# A nanobody against a Thermovirga ArsR-family transcriptional regulator

Target sequence: MICYNDNKNYERKVEILKAMAHPVRLAILEKLRAGDMCACVIADMFESDRTTVSKHLAILKKAGLVDDIKEGRNIIYHLKMPCILDVMPCIEKVINQERERKCCSSGSE

Starting nanobody, numbered sequentially along the chain like the target: QVQLQESGGGLVQAGGSLRLSCAASGSISSKDIMGWYRQAPGKQREFVAISYKDYRYYAGSVKGRFTISRDNAKNTVYLQMNSLEPEDTAVYYCNVYKDPPLYWGQGTQVTVSA

Here is the predicted structure of the unmutated complex.
């Protein structure tokens, strides 16, 4: 039996979106757009302990959003699909429209 | 708002060296992430190097040949490129991540001839 569409993949889509749905995890993804880095560097940026950051990275890795690259004794994290963040400008437009709803209450697209 | 100006690109023969500079128009601290990416014709933009405080990391294809450095007093990041190969031919972009946004320069062309 040939199927041109995957079976229902909404569960998988939701799993990925749920992994992103946290302020710290969104910020981690955005920082990894700047380049690959270890958990220690990420933890330093958040002024958070490495264990807390590692738990967030594990969630992102399980969802397939980040990869770990072994370089000697260090584990370097890599954002696998930077395009996943292309939705952020659209989300920002929604947020801006809410702030400016007076200006956009009539006729704006 | 940060504007980035790359310089130092040009034509060089294989085995040669170039030093790229990227000056930022705004204040840059050691807590800002600065880095280099490159894009060859018909290819996606690819990671080259990153600097954050004392942390530096390089793509495998350039490790040992390229060195990123920064002068925070001058709001400038550098990329020393040694042992250049024709495969290093690309437009080189610097970036700065300032929690957010991520700012990009307009790029500087590096051409390595055989």
């Amino acid at each position: 039996m040939i199927c041109y569409n995957d079976n229902k993949n909404y569960e998988r889509k939701v799993e990925i979106l749920k992994a992103m749905a946290h302020p710290v995890r969104l910020a981690i993804l955005e920082k990894l757009r700047a380049g690959d880095m270890c958990a220690c560097v990420i933890a330093d940026m958040f002024e958070s302990d490495r264990t807390t950051v590692s738990k967030h990275l594990a969630i992102l890795k399980k969802a397939g959003l980040v990869d770990d690259i072994k370089e000697g004794r260090n584990i370097i994290y890599h954002l696998k699909m930077p395009c996943i963040l292309d939705v952020m400008p659209c989300i920002e437009k929604v947020i801006n429209q809410e702030r400016e709803r007076k200006c956009c209450s009539s006729g704006s697209e | 708002q940060v504007q980035l100006q790359e310089s130092g690109g040009g034509l060089v023969q294989a085995g040669g060296s170039l030093r790229l500079s990227c000056a930022a128009s705004g204040s840059i601290s050691s807590k800002d992430i600065m880095g280099w990416y490159r894009q060859a014709p018909g290819k996606q933009r690819e990671f080259v190097a990153i600097s954050y405080k004392d942390y530096r990391y390089y793509a495998g294809s350039v490790k040992g040949r390229f060195t990123i450095s920064r002068d925070n007093a001058k709001n400038t990041v550098y990329l020393q490129m040694n042992s250049l190969e024709p495969e290093d031919t690309a437009v080189y972009y610097c970036n700065v991540y300032k929690d957010p946004p991520l700012y990009w320069g307009q790029g500087t062309q590096v051409t390595v001839s055989a």

All structures and binding outcomes here are computed predictions, and none was checked by experiment.

## CDR3 and the helix opposite

The design carrying P100V+L102D was predicted to fall far short of the starting nanobody, the first incumbent. In CDR3, P100 had grazed target E30, while L102 had rested against target R33 and A34. The variant could not be placed reliably on the target. Replacing leucine with a short, charged side chain may have cost a nonpolar contact, though the two edits were not separated.

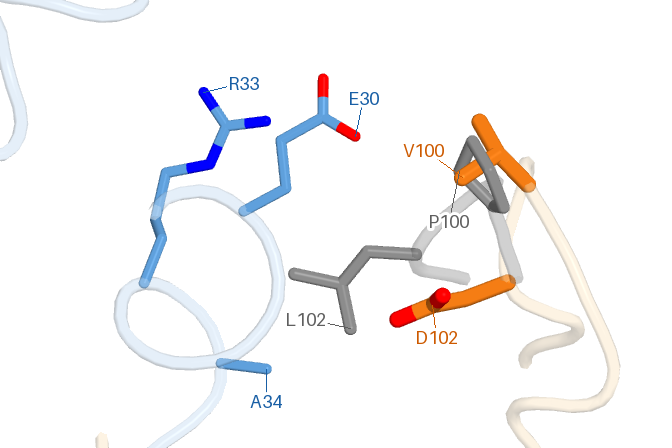
P100V+L102D near target E30, R33 and A34, with old side chains in gray, new ones in orange and target residues in blue. These views use one predicted model apiece and draw its polar contacts as dashes; a bond that most other predictions lack is treated as absent in the text.

The design bearing P100S stuck to the target better than the incumbent in the model, and took its place. Serine only brushed target E30, as proline had. Elsewhere, binder I33 gained contact with target K31, while binder D99 lost its salt bridge to that lysine. These contacts did not clearly explain the gain, although removing proline's backbone restraint may have let CDR3 settle differently.

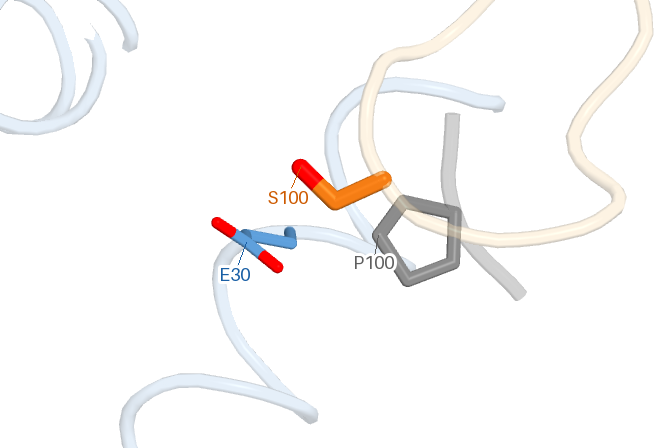
P100S beside target E30.

With Y97K, predicted binding appeared greatly diminished, and the incumbent stayed. The CDR3 tyrosine had lain against target E30 and K31, whereas the lysine variant had no dependable bound position. A positive charge beside target K31 was a plausible source of repulsion.

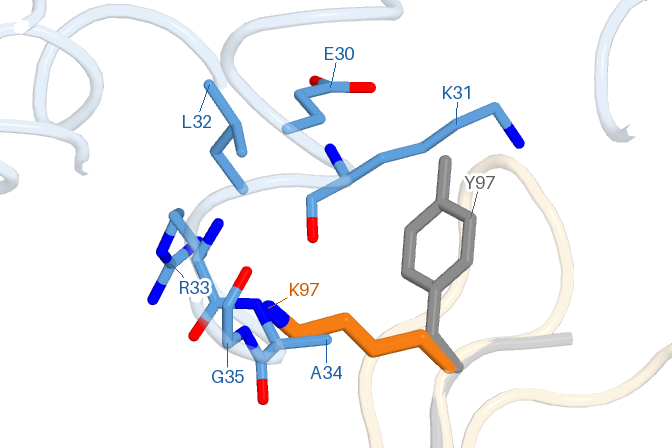
Y97K laid onto the earlier design's pose, beside target residues E30 through G35.

## CDR2 and CDR3 along the target's strands, loop and helix

The design with Y57Q+Y58A was expected to bind more avidly than the incumbent, and both CDR2 edits were carried forward. Y57 had touched target D36, E71 and I76 and hydrogen-bonded to E71. Glutamine gave up D36 but kept the hydrogen bond and the I76 contact, so the target's strands apparently did not need a ring here. Y58 had made no lasting contact, and A58 just reached target E71.

Nearby, binder I50 gained contact with target A34, and binder Y55 now met target C38 and hydrogen-bonded to its backbone. Smaller side chains may have let CDR2 seat more closely, but neither edit could be credited alone.

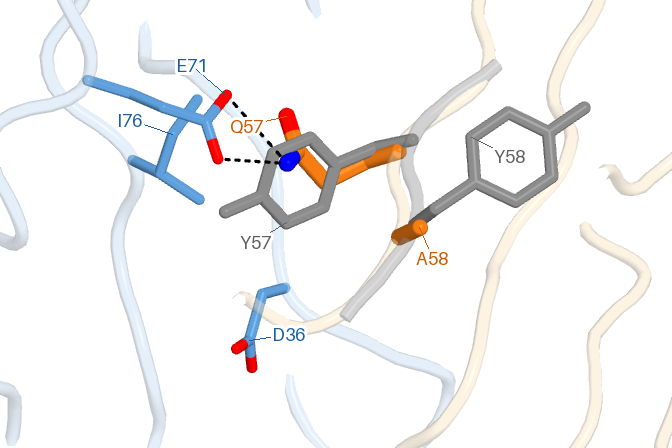
Y57Q+Y58A near target D36, E71 and I76.

Carrying I50L+Y97D, the next design outperformed the incumbent in predicted binding and replaced it. In CDR2, leucine kept isoleucine's contact with target G35 but not with A34. In CDR3, aspartate traded tyrosine's packing against target E30 and K31 for a salt bridge to K31. Binder N95 lost a hydrogen bond to the backbone of target A34. Together with Y97K, this suggested that position 97 suited a negative charge, although the leucine may have shared in the gain.

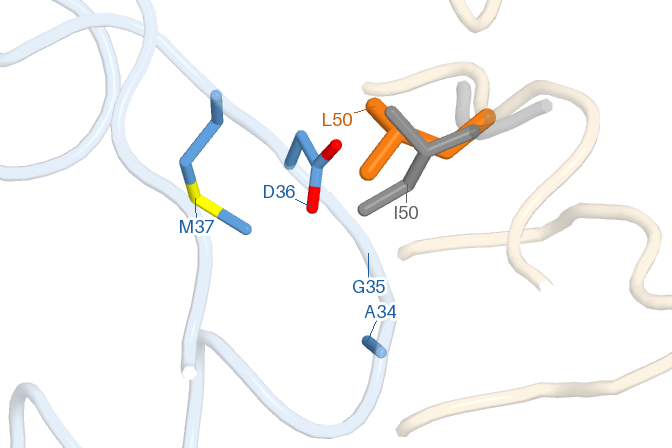
I50L beside target A34, G35, D36 and M37.

The design bearing L50Y+L102F held the target far worse than the incumbent in the prediction and was dropped. Binder L50 had sat against target G35, and L102 against target R33 and A34. With both made aromatic, no trustworthy complex emerged. Glycine and alanine let a partner approach the backbone closely, so either ring may have been too bulky.

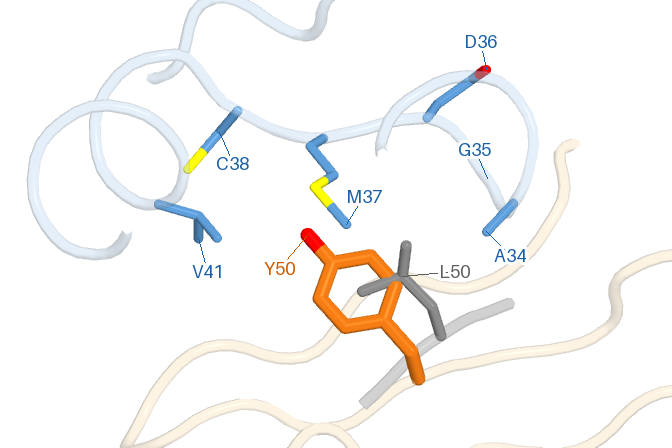
L50Y near target residues A34 through C38 and V41.

## The CDR2 tyrosines and their neighbors

In the presence of Y52F+Y55F, computed binding dropped sharply, leaving the incumbent in place. Y52 had lain across target V41, D44 and M45 and hydrogen-bonded to D44. Y55 had covered target M37, C38 and V41 and hydrogen-bonded to the C38 backbone. Phenylalanine kept each ring but removed its hydroxyl, and the binding mode became uncertain. One or both hydrogen bonds probably mattered.

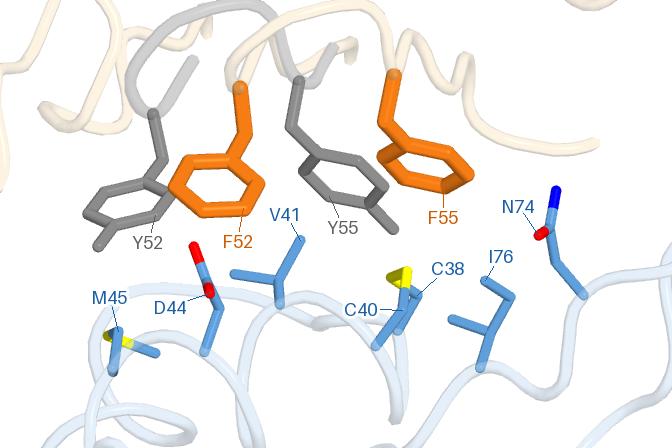
Y52F+Y55F near target C38, V41, D44 and M45.

The design with Y55I was expected to bind much less avidly than the incumbent and was not kept. No reliable arrangement replaced the tyrosine's contacts with target M37, C38 and V41. Isoleucine is nonpolar, but it is shorter and cannot donate a side-chain hydrogen bond, so hydrophobicity alone seemed insufficient here.

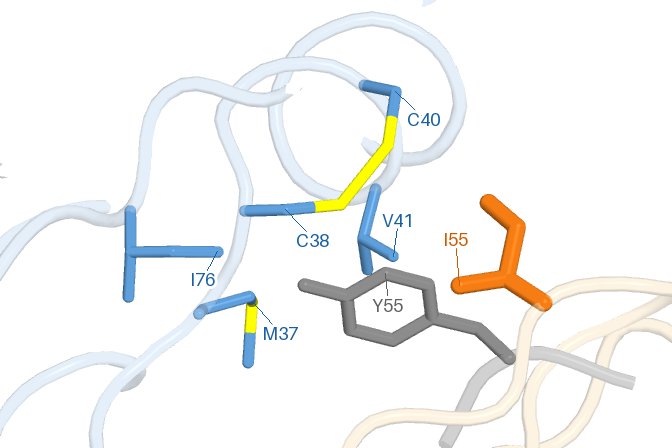
Y55I near target M37, C38, V41 and I76.

With L50I+K53E, the design underperformed the incumbent by a wide predicted margin and was discarded. Binder L50 had touched target G35, and K53 had formed a salt bridge with target D44. The variant's placement was unresolved. Isoleucine had served at position 50 in earlier incumbents, so the likelier cause was the charge reversal, which would set glutamate against aspartate.

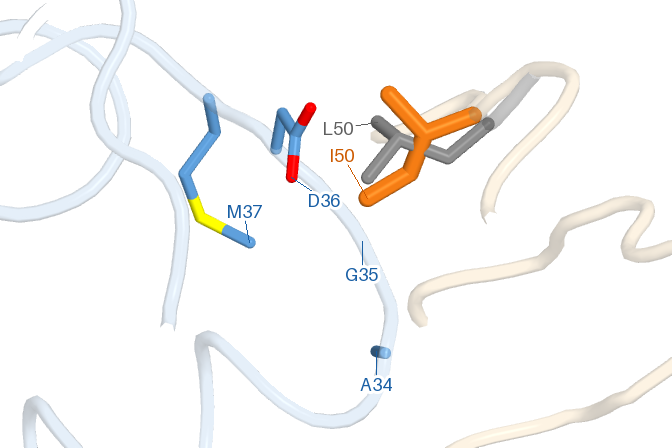
L50I superimposed on the earlier design's pose, beside target residues A34 through M37.

The design bearing Y52W+Y55W was modelled as sticking far worse than the incumbent, which remained. The tyrosines had flanked target V41 and hydrogen-bonded to target D44 and the C38 backbone, but the tryptophan variant found no convincing fit. Tryptophan is larger and carries its hydrogen-bond donor in a different place, so it may have failed to reproduce that geometry at either site.

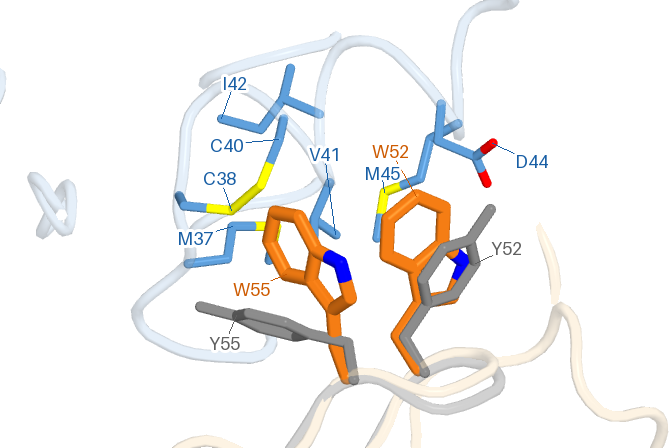
Y52W+Y55W laid onto the earlier design's pose, near target M37, C38, V41, D44 and M45.

With L50V+Y52W, predicted binding again appeared much weaker, and neither edit was retained. The contacts of binder L50 with target G35, and of Y52 with target V41, D44 and M45, gave way to an uncertain complex. Leaving Y55 intact was thus not enough, though the shorter valine could have contributed alongside the tryptophan.

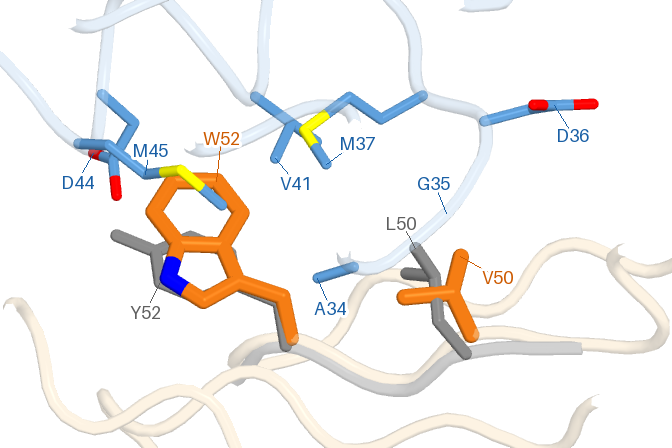
L50V+Y52W superimposed on the earlier design's pose, near target G35, V41, D44 and M45.

## CDR1 and the adjoining loops

The design with S30D was expected to bind about as avidly as the incumbent, which was kept. Neither serine nor aspartate at this CDR1 position made a persistent target contact, so the added charge apparently had little to act on.

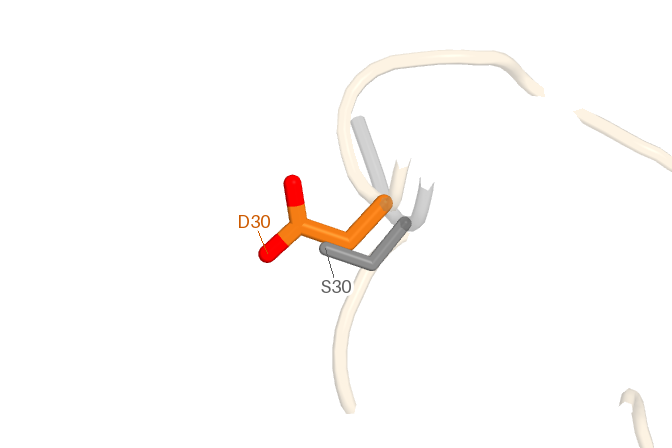
S30D, with no target residue close enough to be drawn.

Carrying Y52G+D99N, the design trailed the incumbent badly in predicted binding and was set aside. Glycine removed the entire side chain that had met target V41, D44 and M45, while asparagine neutralized a CDR3 residue that only skimmed target K31. The complex could not be modelled with confidence. Losing Y52 seemed the larger disruption, though it was not isolated.

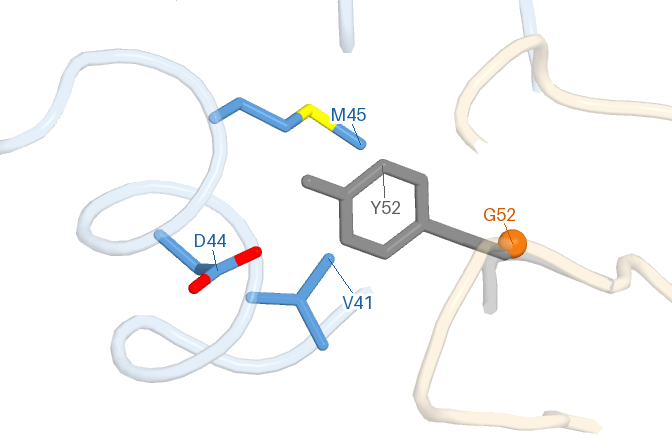
Y52G laid onto the earlier design's pose, near target V41, D44 and M45.

The design bearing I33E+Y52R was computed to hold the target far worse than the incumbent and went no further. Binder I33, in CDR1, had nestled against target A34 and M45, and Y52 had also covered M45. The variant had no well-defined binding mode. Arginine could in principle pair with target D44, but placing charges over this largely nonpolar patch was probably costly.

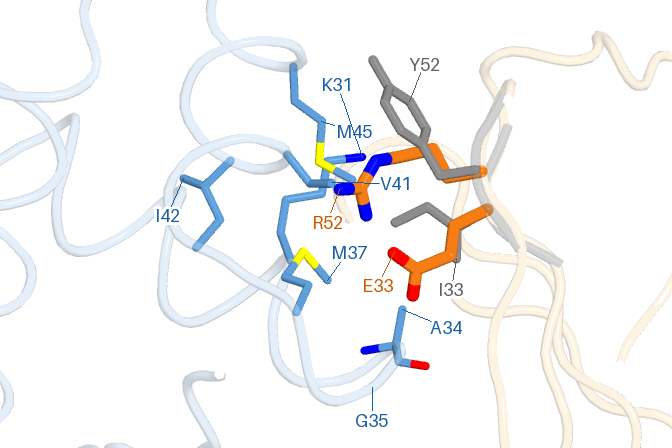
I33E+Y52R superimposed on the earlier design's pose, near target A34, V41 and M45.

## CDR2 and CDR3 side chains

In the presence of Y55F alone, modelled binding was greatly reduced, and the incumbent stood. Tyrosine had contacted target M37, C38 and V41, yet without its hydroxyl the nanobody could not be positioned reliably. This pointed to the hydrogen bond with the target's C38 backbone as a key anchor.

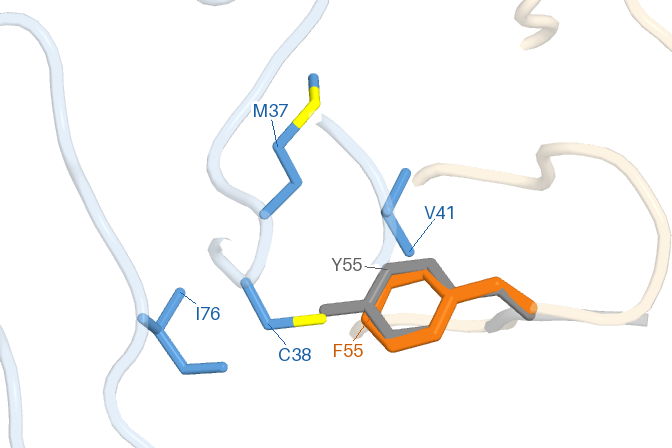
Y55F laid onto the earlier design's pose, near target M37, C38, V41 and I76.

The design with only Y52F was expected to bind far less avidly than the incumbent and was also dropped. A ring was still available for target V41 and M45, but the donor for target D44 was gone, and no credible complex formed. Each tyrosine's hydroxyl therefore seemed necessary in its own right.

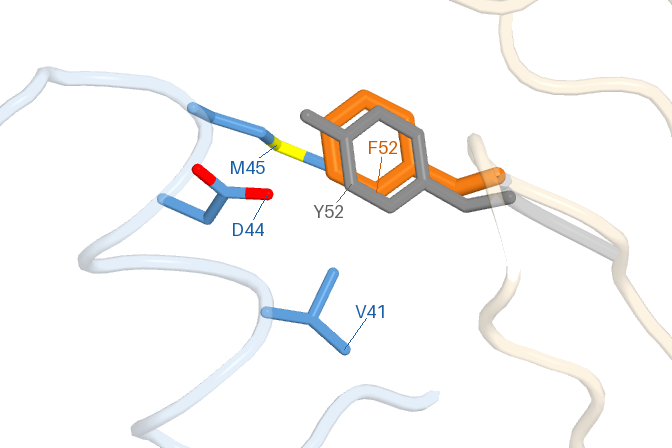
Y52F near target V41, D44 and M45.

With L50R+Y55F, the design fell well below the incumbent in predicted binding, so the incumbent remained. Where leucine had touched only target G35, arginine contacted G35 and M37 and hydrogen-bonded to the backbone of target K31, G35 and D36. Binder F55 kept target V41 but lost M37 and C38, including the hydrogen bond.

Binder I33 also lost target A34, while framework Y37 lost its hydrogen bond to the target's R33 backbone and framework F47 lost target G35. Arginine's new bonds evidently did not compensate. Because Y55F was already damaging alone, the effect of L50R itself remained unclear.

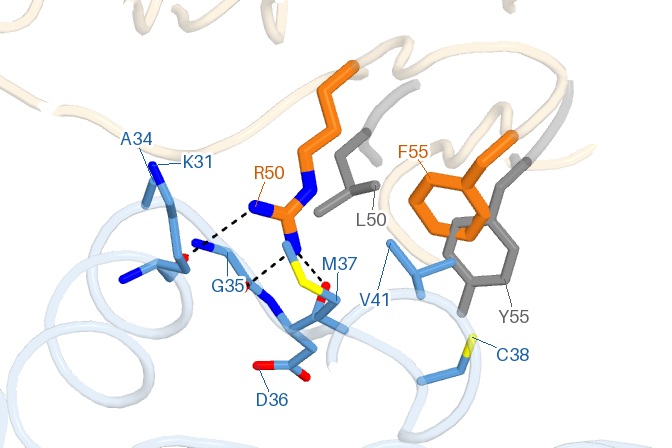
L50R+Y55F near target K31, G35, D36, M37, C38 and V41.

The design bearing P101S stuck to the target better than the incumbent in the model and succeeded it. Neither proline nor serine at this CDR3 position touched the target consistently, so direct contacts did not explain the gain. As with P100S, a less constrained loop was one possibility.

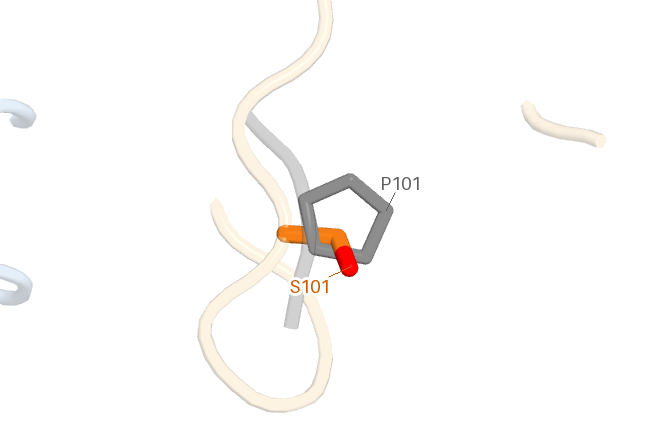
P101S, with no target residue near enough to be drawn.

## The assembled interface

The best design overall carried I50L+Y57Q+Y58A+Y97D+P100S+P101S. It was predicted to bind far better than the starting nanobody, with a confidently modelled interface.

Final sequence: QVQLQESGGGLVQAGGSLRLSCAASGSISSKDIMGWYRQAPGKQREFVALSYKDYRQAAGSVKGRFTISRDNAKNTVYLQMNSLEPEDTAVYYCNVDKDSSLYWGQGTQVTVSA

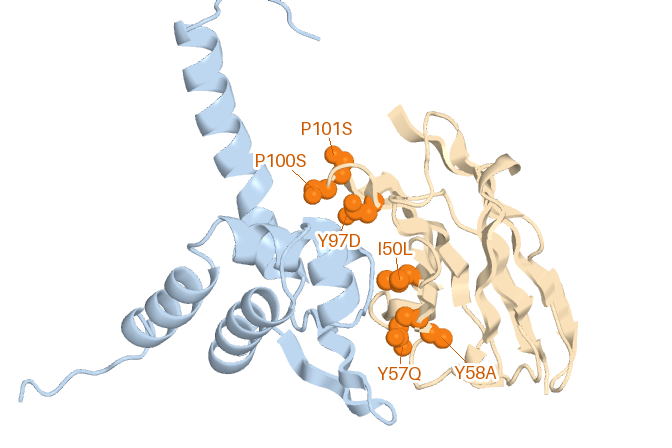
The whole final complex, with the target in pale blue, the binder in pale orange and side chains that differ from the start as orange spheres.

The predictions most clearly favored tyrosine at binder positions 52 and 55, with rings against the target's M37, V41 and M45 patch and hydroxyls available to target D44 and the C38 backbone. They also favored complementary charges, with binder K53 facing target D44 and binder D97 facing target K31. Framework K63 paired with target E71 but was never varied.

Around target R33, A34 and G35, the favored designs used medium aliphatic side chains at binder 33, 50 and 102, although these were only changed in paired edits. Framework Y37 hydrogen-bonded to the backbone there, and framework F47 lay against target G35 and D36. Glutamine sufficed at binder 57 to reach target E71 and I76, alongside alanine at 58, and serine was preferred to proline at 100 and 101.

The predictions argued against replacing either CDR2 tyrosine, even with phenylalanine, and against lysine at binder 97. More tentatively, they disfavored an acid at 53, charges at 33 or 102, and aromatic bulk at 50 or 102.